The target was a VOC domain-containing protein, and the binder was a nanobody (VHH) of 116 residues. The site lay across several of the target's strands and their neighbouring loops. These structures and outcomes came from computer prediction, and none was tested experimentally.

Target sequence: MPATGAVRQVALSAGRDLDATLVFWRDVLGMSIHARYDPPGIAFIMAGNVRLLFTDGIPAGTLYLDMSGLEAFYAEAKAAGIPFTAPPALVHRDTEGQFGPAGESEWMAFIKDPAGNTIGLVERRPPQEQ

Starting nanobody: EVQLQASGGGLVQAGGSLRLSCAASRSIANLLYIGWYRQAPGKQRELVASIRFNGKIKYPDSVKGRFAISRDNAENTVYLQMNSLKPEDTAVYYCNTITFDPGEFWGQGTQVTVSS

Predicted complex (target, then binder):
């Protein structure tokens, strides 16, 4: 039986201001602009090996990104005026190692880009670290 | 790579109609974006119709209600139906496409001339 591989590409809303959206992903989230076509307002950004397609006609979506140093990022981004919909918080203690090393906890914060896409920032932490 | 061939231009009286065709060298069902643009002498190229992979269609106000974009996946061809033509619609018309593994490809232009 054929099997699917890793995620190749994810489509997200470009919003009404493609420049603002791309600046956010590049400068706040540290990602590389791979290609941009304007008009008609279509862009591709690399998140690791995954292409993010930004285009009109796609509803705002939700994407989760791994992040180390979540508390420091939150403090810096909040001071820079980046709107967070939720501050860093414990979401899950993975006692049995269901999603990674056993005993780690998952911490998340949530922000929105200018297009209204929600980005969950995810950090797994050792059991004794808060 | 996608090769595009635009055709169907010509001379037409004001109030008349023309249908432009843009034939693609491969399946159009898998293209992210297909657009029709026009450029009159001394002016910037402007979008006049577009269709995305999910079927979303857009027109600027200047042609809305008069122009219609459509596609025939079996013939790998995109059409621009132009009705109620005006002298200000006179331009070279171009089609282009954007692919999912990104690339942008343009067809050669076809001249549309609308006489009063």
């Amino acid at each position: 039986m054929p099997a699917t591989g890793a995620v190749r590409q994810v489509a997200l809303s470009a919003g009404r201001d493609l420049d603002a959206t791309l600046v956010f992903w590049r400068d706040v989230l540290g990602m590389s602009i791979h290609a941009r076509y304007d008009p008609p307002g279509i862009a591709f950004i690399m998140a690791g090996n995954v292409r993010l397609l930004f285009t009109d006609g796609i509803p705002a979506g939700t994407l989760y990104l791994d992040m180390s140093g979540l508390e420091a990022f939150y403090a810096e981004a909040k001071a820079a005026g980046i709107p967070f919909t939720a501050p860093p918080a414990l979401v899950h203690r993975d006692t049995e190692g269901q999603f990674g090393p056993a005993g780690e906890s998952e911490w998340m914060a949530f922000i929105k880009d200018p297009a209204g896409n929600t980005i969950g920032l995810v950090e797994r932490r050792p059991p004794q670290e808060q | 790579e996608v090769q595009l061939q635009a055709s169907g231009g010509g001379l037409v009286q004001a109030g008349g109609s023309l249908r432009l065709s843009c034939a693609a060298s491969r399946s159009i069902a898998n293209l992210l974006y297909i657009g029709w643009y026009r450029q009159a002498p001394g002016k910037q190229r402007e979008l006049v119709a577009s269709i995305r992979f999910n079927g979303k269609i857009k027109y600027p106000d200047s042609v809305k209600g008069r122009f219609a974009i459509s596609r025939d996946n079996a013939e790998n061809t995109v059409y621009l139906q132009m009705n109620s033509l005006k002298p200000e619609d006179t331009a070279v018309y171009y089609c282009n496409t954007i692919t999912f593994d990104p690339g942008e490809f343009w067809g050669q232009g076809t001249q549309v001339t609308v006489s009063s």

Residues are numbered sequentially along each chain, without an antibody numbering scheme. The target's strands offered a hydrophobic patch of I42, F44 and L53, along with Q9, H34, A35, Y37, R51 and T55. Its loops supplied P39, P40 and the acidic stretch around D56 and G57. The starting nanobody, which served as the first running best, set CDR1 against the hydrophobic patch, CDR2 around target D56, and CDR3 across target Y37 and R51.

The first mutant combined Y33->S in CDR1 with F100->L in CDR3, and it ranked far worse than the running best. Binder Y33 had rested on target P40 and I42, while binder F100 had touched target L53 and made a backbone hydrogen bond to target R51. Both edits removed an aromatic ring, but the mutant could not be placed reliably on the target, and their effects could not be separated.

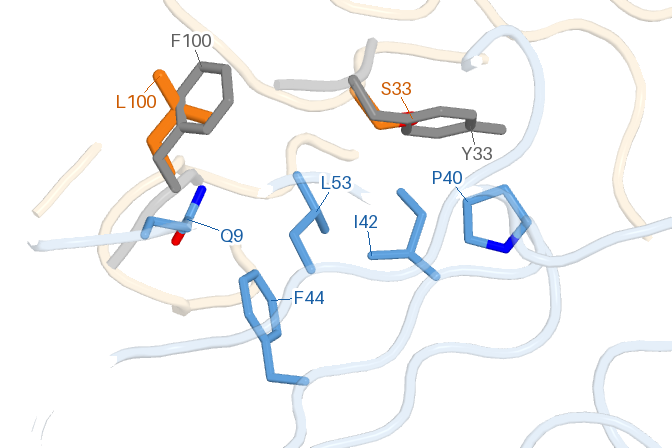
Y33->S and F100->L near target P40, I42 and L53, with old side chains gray, new ones orange and target residues blue. Only one of the repeated predictions is pictured each time, with dashes for its possible hydrogen bonds; the discussion ignores those that don't recur across predictions.

Editing CDR2 with R52->E and F53->S gave a worse ranking. Binder R52 had hydrogen-bonded to target T55 and the backbone of P40, and had lain against D56. Binder F53 had covered target I58. No dependable pose emerged. A glutamate beside the target's aspartate may have been repelled, though losing the ring at binder position 53 could also have mattered.

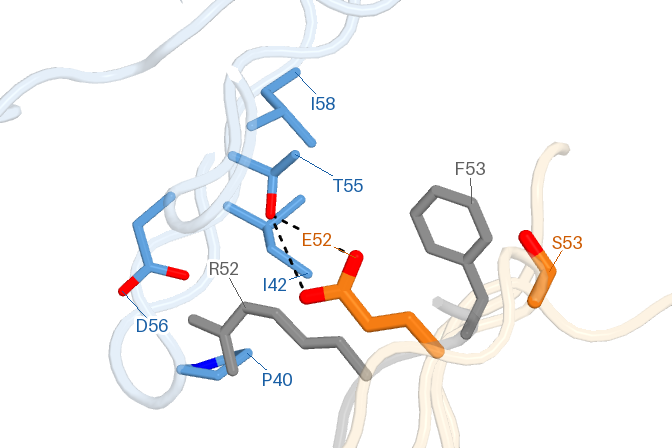
R52->E and F53->S beside target P40, T55, D56 and I58.

A mutant pairing F100->L with G103->N, both in CDR3, ranked far worse. The backbone of binder G103 had hydrogen-bonded to target Y37, and binder F100 had met target R51 and L53. Glycine permits backbone shapes that other residues find costly, but with two edits and no trustworthy pose, its role stayed unclear.

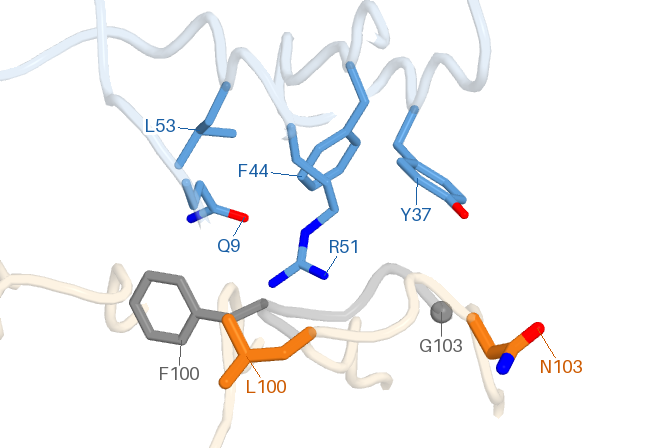
F100->L and G103->N near target Y37, R51 and L53.

N54->H in CDR2 left the ranking about the same. The asparagine had hydrogen-bonded to the backbone of target G57. The histidine bonded to the backbone of target D56 instead and leaned on G57 and I58, while binder F100 gained a backbone bond to target Q9. Trading one backbone partner for its neighbour seemed an even exchange, and the edit was not kept.

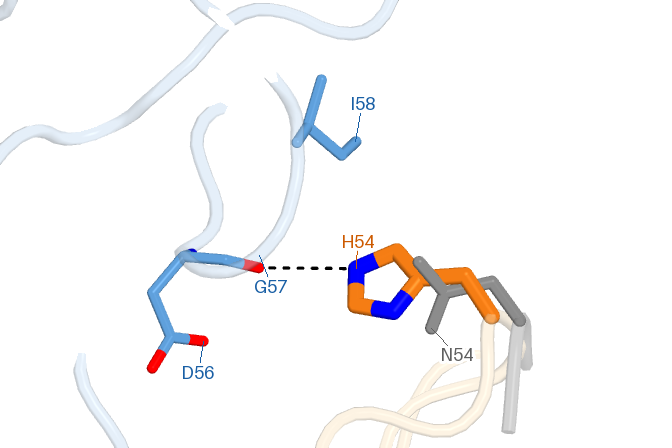
N54->H beside target D56, G57 and I58.

With E104->Q in CDR3, the design ranked far worse. Binder E104 had lain against target Y37, and the mutant had no reliable placement. Glutamine keeps nearly the same shape without the charge, so the charge may have mattered, but the old contact did not explain so large a fall.

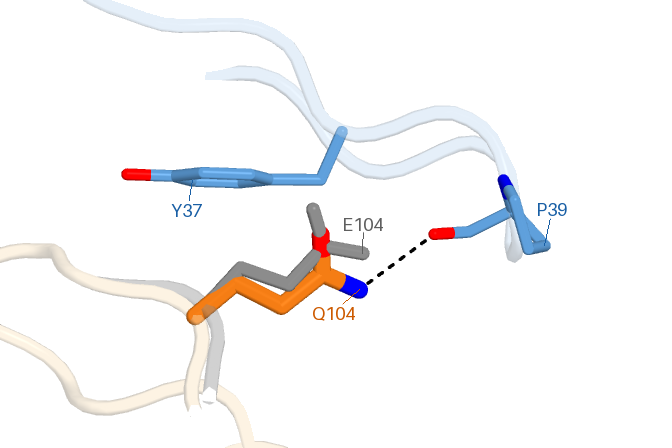
E104->Q near target Y37 and P39.

L32->F in CDR1 also ranked far worse. Binder L32 had sat on the hydrophobic patch of target I42, F44 and L53, and with phenylalanine the pose became uncertain. The new side chain was still hydrophobic, which suggested that this spot was sensitive to size or shape.

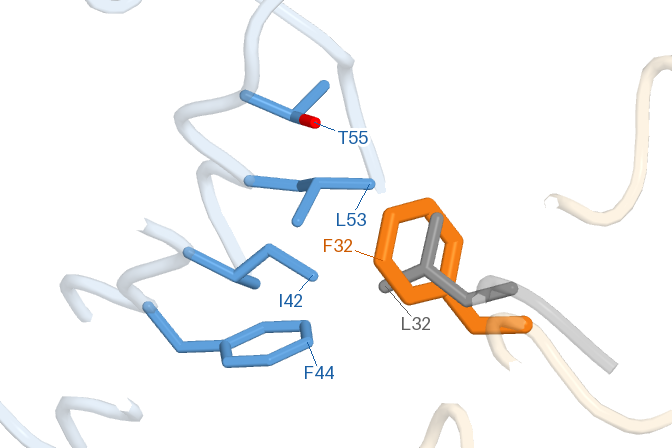
L32->F at target I42, F44 and L53.

The mutant carrying F100->T ranked worse. Threonine is short and branches next to the backbone, so it may have been unable to reach target L53 as the binder's phenylalanine had. Without a dependable pose, the fate of the backbone bond to target R51 was unknown.

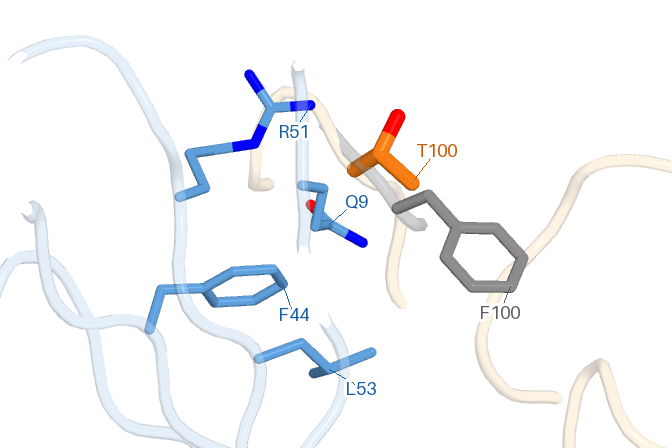
F100->T near target Q9, F44, R51 and L53.

On its own, F100->L ranked far worse and again gave no reliable pose. Leucine preserved hydrophobic character, yet evidently did not substitute for the binder's ring beside target L53. This edit was enough to produce a fall like those of the two double mutants containing it, so those said little about Y33->S or G103->N.

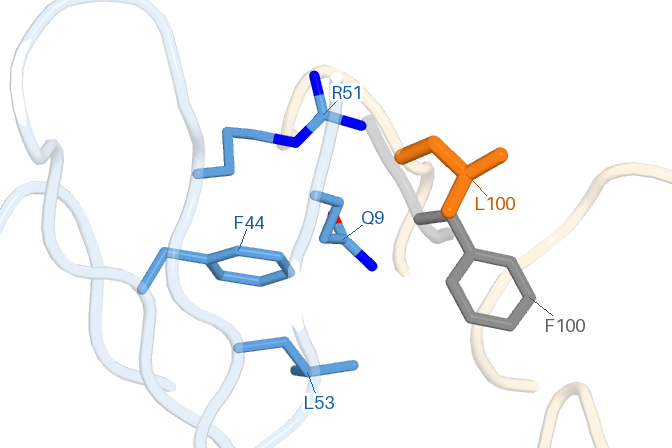
F100->L alone, near target Q9, F44, R51 and L53.

Y33->F in CDR1 ranked better and became the running best. The ring still lay on target P40 and I42, and shedding the hydroxyl plausibly suited those nonpolar neighbours. Elsewhere, binder F100 gained a backbone bond to target Q9. Binder R52 lost its bond to target T55, N54 its bond to target G57, and P102 its contact with target A35. The design therefore improved despite giving up hydrogen bonds.

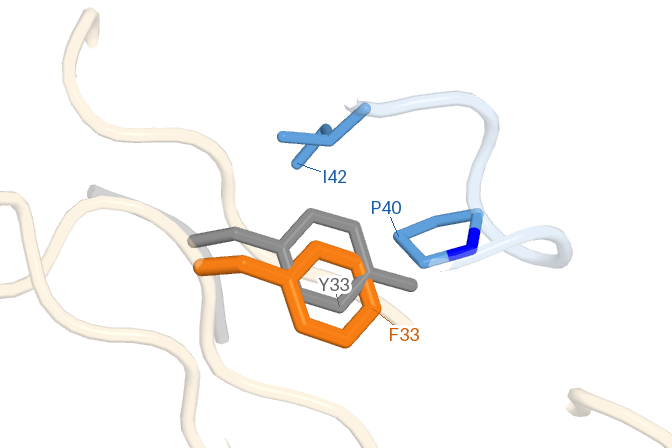
Y33->F against target P40 and I42.

Added to that design, R52->F in CDR2 ranked better again and was carried forward. The arginine's hydrogen bond to the backbone of target P40 gave way to a ring resting on target I42 and D56. Binder framework residue L47 now reached target P40, N54 regained its bond to target G57, and K56 settled against target D56. The ring probably extended the nonpolar cover over target I42, which binder L32 and F33 already touched.

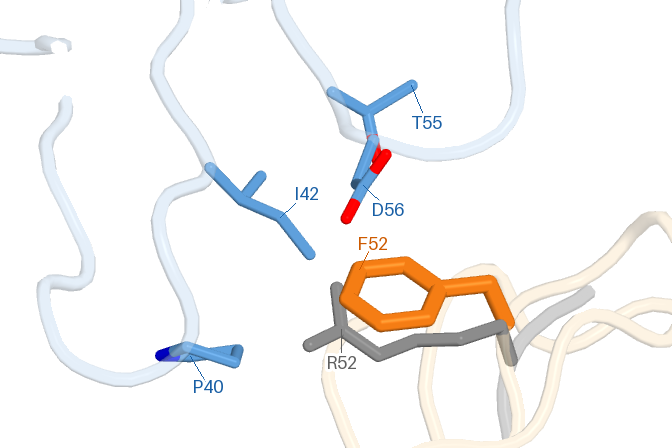
R52->F among target P40, I42, T55 and D56.

P102->G in CDR3 made little difference to the ranking and was not retained. The proline had lain on target F44 and R51. Glycine instead made a backbone hydrogen bond to target Y37, and binder L47 picked up target P39. These new contacts may have offset the lost packing.

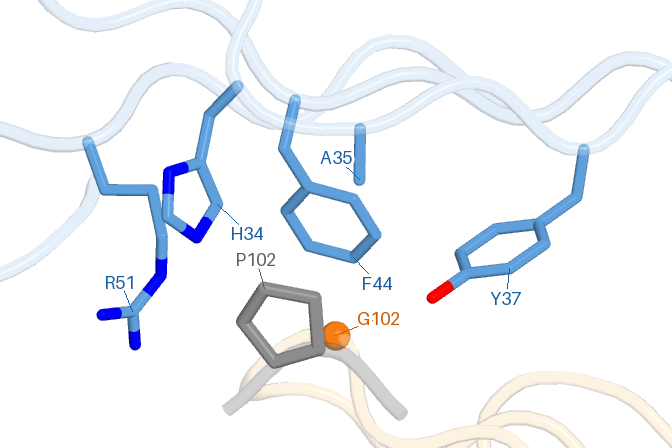
P102->G near target Y37, F44 and R51.

Together, N54->S and K56->S in CDR2 ranked better, and this mutant took over as the running best. Binder position 54 moved its hydrogen bond from the backbone of target G57 to that of D56, while still touching G57. Binder position 56 exchanged a salt bridge with target D56 for a hydrogen bond. In CDR3, binder P102 gained contact with target H34 and Y37. Short polar side chains may have fitted the target's loop while giving up less freedom of motion, though neither edit could be credited alone.

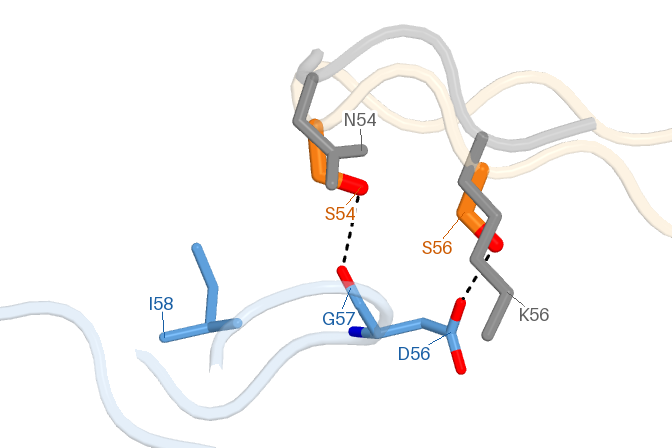
N54->S and K56->S beside target D56, G57 and I58.

The ranking was worse with L32->I in CDR1. Isoleucine kept the contacts with target I42, F44 and L53 but missed T55, which leucine had reached. Binder F100 left target L53 and switched its backbone bond from Q9 to R51. Binder P102 lost target H34, while S56 gained packing on target D56. Because the two side chains are isomers, this pointed to shape, consistent with the phenylalanine result.

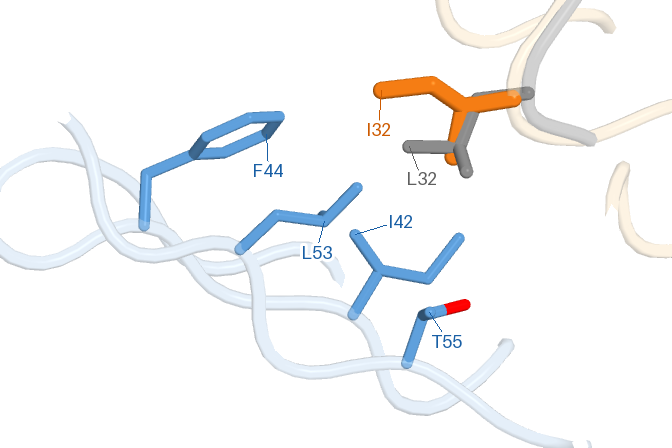
L32->I at target I42, F44, L53 and T55.

A CDR3 mutant with I98->V and G103->L ranked worse. The shorter valine kept target Y37 but lost P40, and leucine only grazed target Y37, as glycine had in the running best. Binder L32 lost target T55, F100 its bond to target Q9, and P102 its contact with target H34. The loop may have shifted in response to either edit.

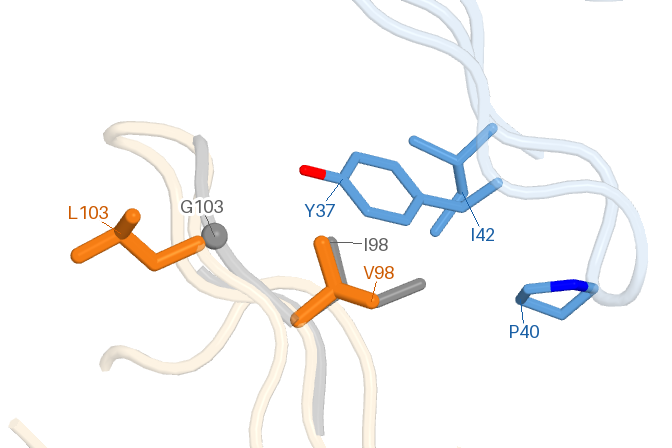
I98->V and G103->L near target Y37, P40 and I42.

F100->Q in CDR3 ranked about level with the running best and was not adopted. Phenylalanine had touched target L53 and bonded through its backbone to target Q9. Glutamine gave up L53 but still hydrogen-bonded to Q9, while binder L32 lost target T55 and P102 lost target H34. A ring was thus not essential here, perhaps because a long polar side chain suited the target's glutamine. Leucine and threonine had been tried in the starting design, so the comparison with them was indirect.

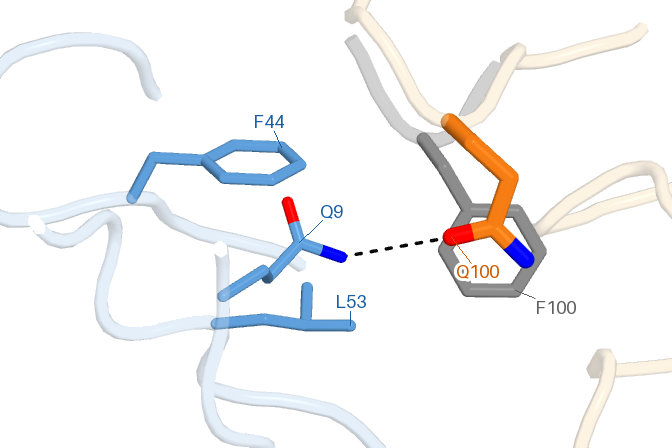
F100->Q near target Q9, F44 and L53.

The best design overall carried Y33->F, R52->F, N54->S and K56->S. It ranked far better than the start, and its predicted interface was of moderate confidence.

Final nanobody: EVQLQASGGGLVQAGGSLRLSCAASRSIANLLFIGWYRQAPGKQRELVASIFFSGSIKYPDSVKGRFAISRDNAENTVYLQMNSLKPEDTAVYYCNTITFDPGEFWGQGTQVTVSS

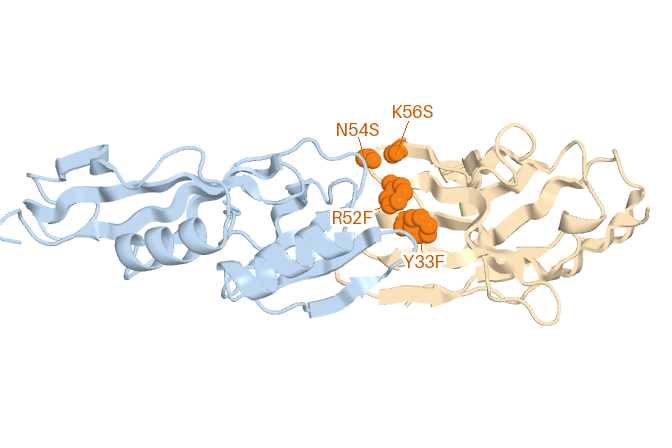
The whole final complex, with the target pale blue, the binder pale orange and the side chains that differ from the start as orange spheres.

For this target, the predictions favored a nonpolar centre with polar contacts at its edge. Leucine at binder position 32 suited target I42, F44, L53 and T55, and phenylalanines at 33 and 52 covered target P40 and I42. The target's D56 loop favored serines at binder positions 54 and 56 as a pair, with binder K58 still supplying a salt bridge. From the framework, binder Y37 and L47 met the target's prolines, though neither was varied.

In CDR3, the predictions favored keeping binder I98 and E104 against target Y37, with G103 unchanged, although only E104 was tested alone. Position 100, beside target Q9 and L53, accepted phenylalanine or glutamine, and position 102 accepted proline or glycine. The edits to avoid were phenylalanine or isoleucine at binder position 32, leucine or threonine at 100, and glutamine at 104. The pairs R52->E with F53->S and I98->V with G103->L were also disfavored.